User: The target is the small subunit of molybdopterin converting factor from Actinomycetes: MAVVTVRYWAGAKRAAGVDHEMLAADTVGRLRAVLAERPALLQLSVVASFLVDGQRAHDTTALGDGAEVDVLPPFAGG

The starting minibinder is: SITIEELKKLLDNLVDELGSDKSKDDVAEMKEVIHQYADFYEGKGLTTQAAIKKVMRRLMVELDYFLQ

Predicted structure:
Amino acid sequence: MAVVTVRYWAGAKRAAGVDHEMLAADTVGRLRAVLAERPALLQLSVVASFLVDGQRAHDTTALGDGAEVDVLPPFAGG
Amino acid sequence: SITIEELKKLLDNLVDELGSDKSKDDVAEMKEVIHQYADFYEGKGLTTQAAIKKVMRRLMVELDYFLQ
């Protein structure tokens, strides 16, 4: 189980209430599910874009220990 | 030779121009992300040039999302 740094930006930061936190997840999809369990982050977890180490990620993207995950608000209306 | 603040102003104008078909809220959100990236890298103790390079690398990724 990887421990990753999750950083929130702009509207995502407002929803999370912090600029970053450490969370345990072995894939982006697991991380999304962890966020979804918190009521304040449920909608964010559905609509946010995830970057892993600066690159676009998908739910199947694996997370290694110390990975940097960016959670970005939706830009493209969608 | 530009400052981080000058970079922010240039990028604001770029986002306005590239996002002319986006809502004002989406444009403002993109600018906020870019400004927060710039402040984050400037706070890392980098030279201004190094911080600009990191901001520009992140901008390329963010513009891909913004322009979809």

Where do they meet?

Expert: The binder's second and third helices face target strand residues including Trp9, Leu51 and Leu72, helical Arg14, and the loop carrying Phe75. All structures and outcomes here are computed predictions, untested by experiment.

User: Binder Glu29 touches target Ala10, Pro73 and Phe75, hydrogen-bonds to Gly11's backbone and salt-bridges Arg14. Is a mutant with tryptophan in its place predicted to bind more weakly or more strongly?

Expert: Much more weakly, by prediction. No reliable pose emerges, perhaps because the bulky ring cannot replace the carboxylate's polar bonds.

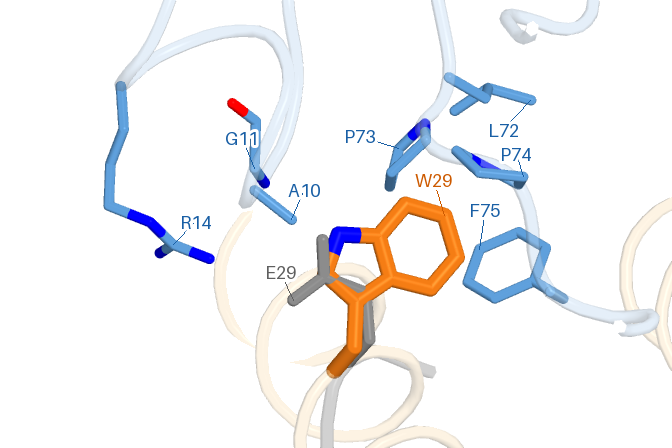
Tryptophan (orange) in place of Glu29 (gray), overlaid on the earlier pose near target Gly11, Arg14 and Phe75 (blue). Each close-up shows one of several predicted models, with close polar atoms joined by dashes; the text goes by what most predictions agree on, which may be fewer bonds.

User: Binder Glu32 touches target Ala10 and also pairs with Arg14. Does tyrosine in its place gain or lose predicted affinity?

Expert: It loses heavily in predicted affinity. Its placement is uncertain; Arg14 probably needs this negative partner too.

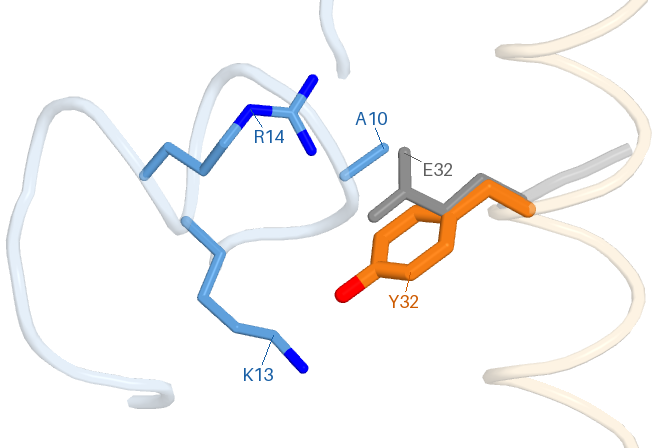
Tyrosine in place of Glu32, overlaid on the earlier pose near target Ala10 and Arg14.

User: Binder Tyr65 rests against target Leu51 and Arg56. How does isoleucine in its place compare?

Expert: It is predicted to outperform the start and becomes the current lead. Ile65 keeps Arg56 and trades Leu51 for target Phe75, suggesting that a compact hydrophobic group fits better.

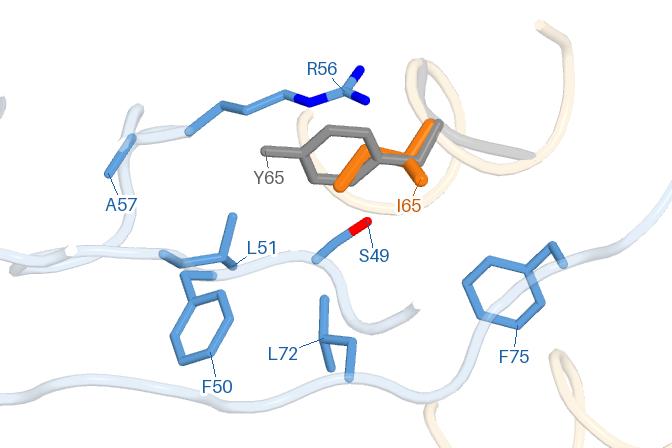
Isoleucine in place of Tyr65, near target Leu51, Arg56 and Phe75.

User: Binder Phe40 lies against target Arg7 and Trp9. How does tryptophan in its place affect the modelled favorability of binding?

Expert: Computed favorability drops sharply. The larger ring keeps both contacts and reaches target His20, but binder Arg58 now sits near target Arg7, possibly causing repulsion.

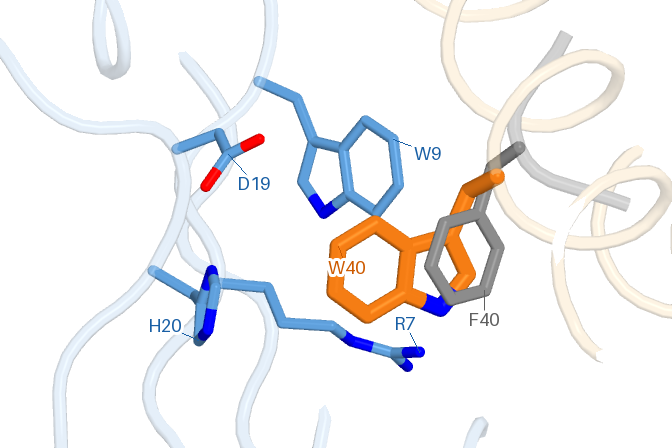
Tryptophan in place of Phe40, near target Arg7, Trp9 and His20.

User: In the current lead, Gln36 touches target Trp9 and hydrogen-bonds to Lys13 and Ala10's backbone. With isoleucine in its place, is binding expected to be weaker or stronger?

Expert: Far weaker, by prediction. The mutant has no dependable pose, plausibly because isoleucine's side chain cannot form those hydrogen bonds.

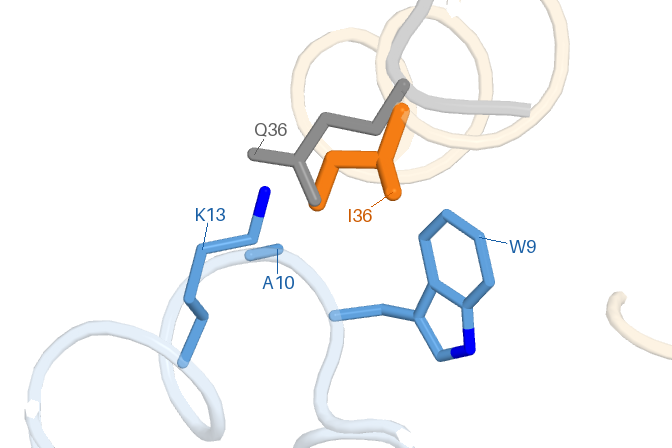
Isoleucine in place of Gln36, overlaid on the earlier pose near target Trp9, Ala10 and Lys13.

User: Binder Val61 contacts target Leu51. Tell me whether asparagine in its place gains or loses computed affinity.

Expert: It is expected to lose affinity. Asn61 hydrogen-bonds to target Gly54's backbone but leaves Leu51, while binder Glu62 leaves target Leu72. The bond apparently cannot repay the lost packing.

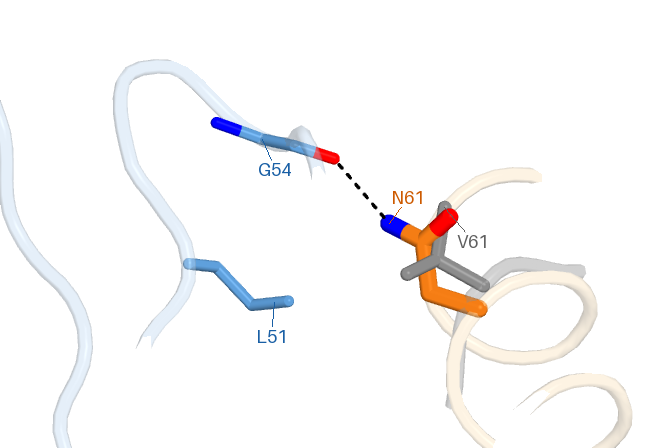
Asparagine in place of Val61, near target Leu51 and Gly54.

User: Binder Phe66 meets target Phe75. How does isoleucine in its place compare with the current lead?

Expert: Its predicted affinity falls short. Ile66 still touches Phe75, but binder Ile65 no longer does, so the ring may support neighboring packing.

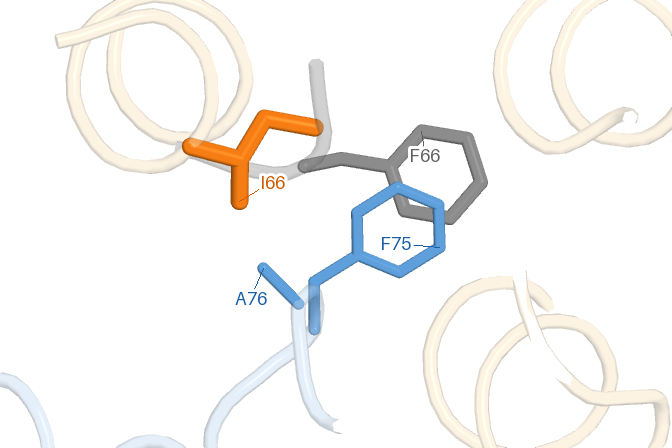
Isoleucine in place of Phe66, near target Phe75 and Ala76.

User: How is predicted binding affected by methionine in place of binder Gln36, the partner of target Trp9, Ala10 and Lys13?

Expert: Modelled favorability goes down steeply, and no convincing pose appears. Flexibility seemingly cannot make up for the missing polar group.

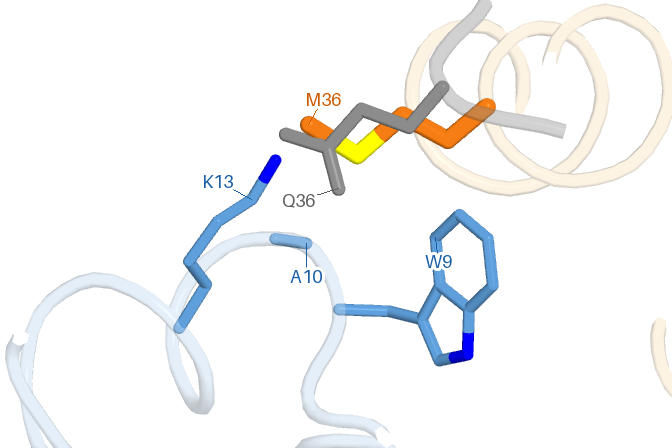
Methionine in place of Gln36, near target Trp9, Ala10 and Lys13.

User: With lysine in place of binder Phe40, which contacts target Arg7 and Trp9, is binding predicted to be weaker or stronger?

Expert: It is expected to be weaker. Ring packing gives way to a positive charge beside Arg7, and binder Glu62 loses target Leu72. That probably outweighs new contacts from binder Gln36 and Ile65 to target Tyr8's backbone and Ser49, respectively.

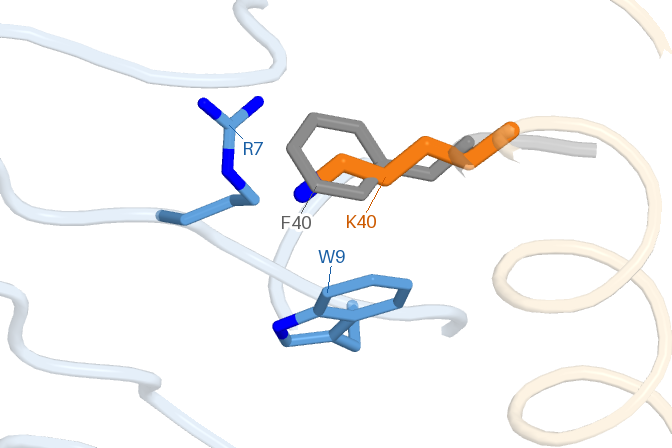
Lysine in place of Phe40, near target Arg7 and Trp9.

User: Against those same target residues, does tyrosine in place of Phe40 gain or lose modelled affinity?

Expert: Neither; predicted affinity is about unchanged, and Phe40 stays. Tyrosine keeps the contacts with target Arg7 and Trp9, suggesting that this ring size suits the site.

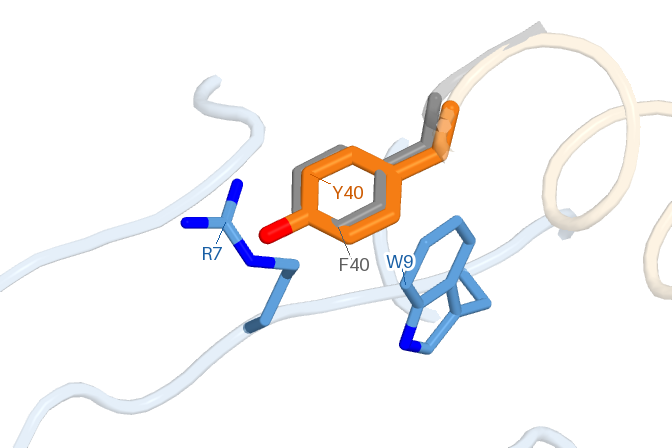
Tyrosine in place of Phe40, near target Arg7 and Trp9.

User: How does glycine in place of binder Phe66, which leans on target Phe75, compare?

Expert: It is predicted to fall short of the current lead. Gly66 only grazes target Gly78. Binder Glu29 and Ile65 also lose Phe75, though Ile65 gains target Ser49. Removing the ring probably loosens this patch.

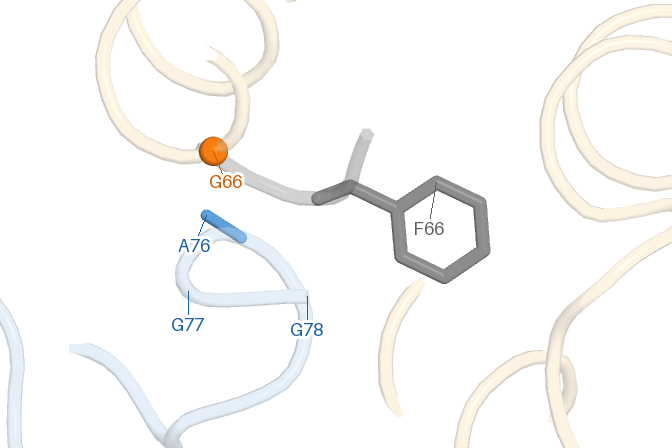
Glycine in place of Phe66, with the old binder overlaid on the new pose near target Ala76, Gly77 and Gly78.

User: Binder Leu59 has no persistent target contact. How does phenylalanine in its place affect predicted binding?

Expert: Computed favorability goes up, making this mutant the current lead. Phe59 has no lasting contact either, though binder Glu62 gains target Phe75. The effect may be indirect; the contacts do not settle why.

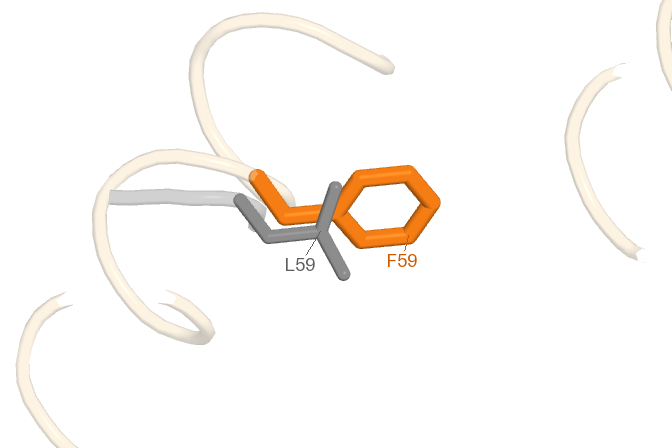
Phenylalanine in place of Leu59, with no target residue close enough to draw.

User: Binder Glu62 now touches target Leu72 and Phe75. With lysine in its place, is binding expected to be weaker or stronger?

Expert: Much weaker, by prediction. Lys62 keeps both contacts and hydrogen-bonds to target Pro73's backbone. Binder Arg58 gains target Gly54, while binder Gln68 loses a hydrogen bond to target Arg56. These shifts hardly explain the drop; positive charge may suit this nonpolar patch poorly.

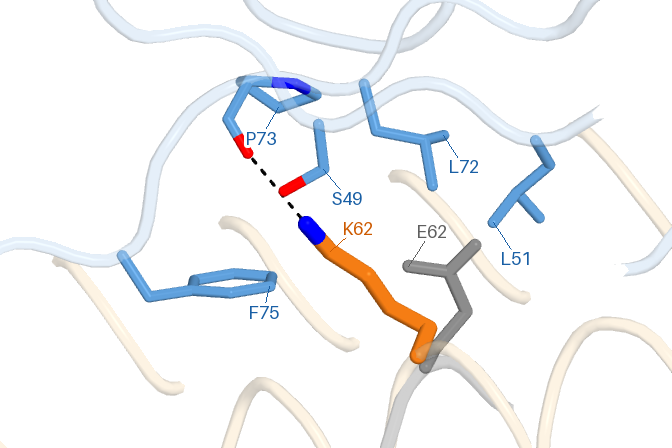
Lysine in place of Glu62, near target Leu72, Pro73 and Phe75.

User: On that same patch, does isoleucine in place of Glu62 gain or lose computed affinity?

Expert: It gains greatly in predicted affinity and becomes the current lead. Ile62 keeps both contacts, probably without the cost of burying a charge. Binder Tyr37 also gains hydrogen bonds to target Trp9 and Asp70, and nestles against the latter.

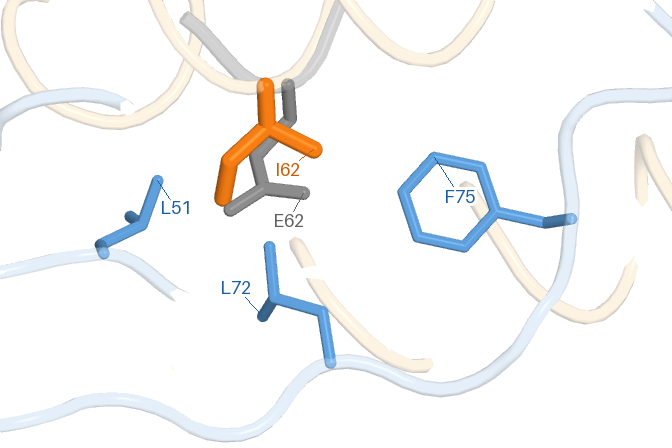
Isoleucine in place of Glu62, near target Leu51, Leu72 and Phe75.

User: Binder Gln36 still engages target Trp9, Ala10 and Lys13. How does aspartate in its place compare?

Expert: It closely matches the current lead in predicted affinity, so Gln36 stays. Aspartate keeps the Trp9 contact and Ala10 backbone bond and salt-bridges Lys13, while binder Val33 gains Ala10. Accepting hydrogen bonds seems to be what matters.

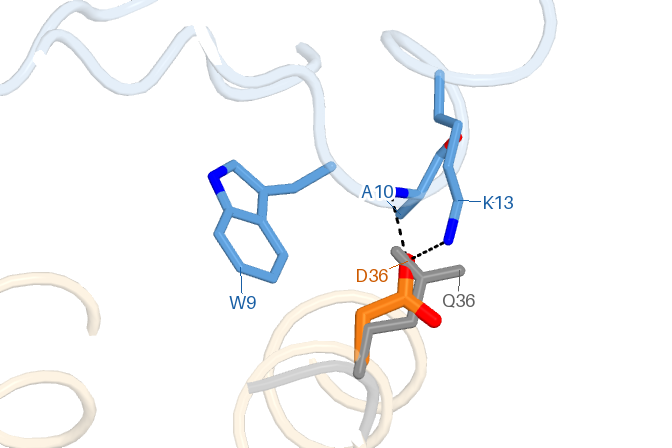
Aspartate in place of Gln36, near target Trp9, Ala10 and Lys13.

User: Binder Met30 touches target Phe75. How does phenylalanine in its place affect predicted binding?

Expert: Modelled favorability is essentially unaffected, and Met30 stays. Phe30 keeps that contact, and binder Ile62 gains target Leu51. Either hydrophobic side chain appears adequate.

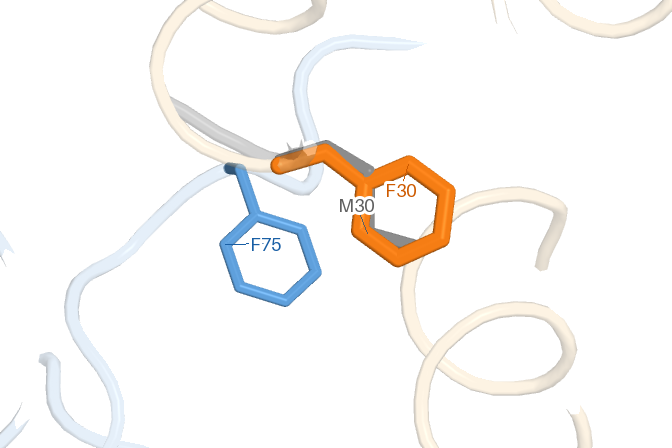
Phenylalanine in place of Met30, near target Phe75.

User: Which design ranks best overall?

Expert: The one with the Ile65, Phe59 and Ile62 substitutions, predicted to bind far better than the start: SITIEELKKLLDNLVDELGSDKSKDDVAEMKEVIHQYADFYEGKGLTTQAAIKKVMRRFMVILDIFLQ

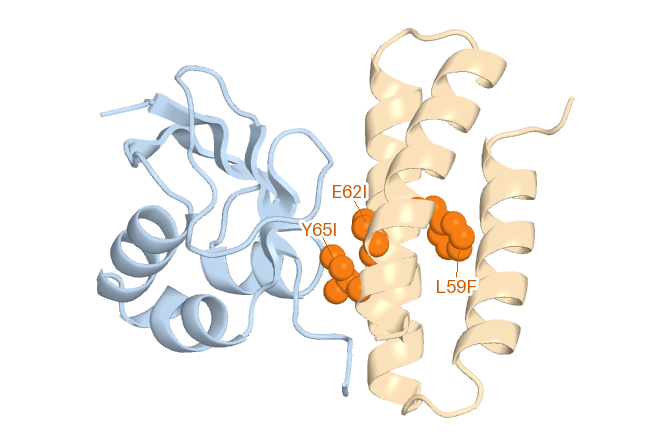
The final complex, with the target pale blue, the binder pale orange and the substituted side chains as orange spheres.

User: What does this target want from a binder?

Expert: On the binder's second helix, the predictions favor glutamates at 29 and 32 facing target Arg14, and glutamine or aspartate at 36 bonding to target Ala10 and Lys13. They favor phenylalanine or tyrosine at 40, against target Arg7 and Trp9.

On the third helix, they favor hydrophobic side chains: valine at 61 on target Leu51, isoleucine at 62 on target Leu72 and Phe75, isoleucine at 65 beside target Arg56, and phenylalanine at 66 on Phe75. Phenylalanine at 59 seems to help indirectly. Binder Tyr37 and Arg58 both engage target Asp70, though neither is varied here.

The predictions disfavor large aromatics at binder positions 29 and 32, nonpolar residues at 36, tryptophan at 40, lysine at 40 or 62, asparagine at 61, and losing the ring at 66.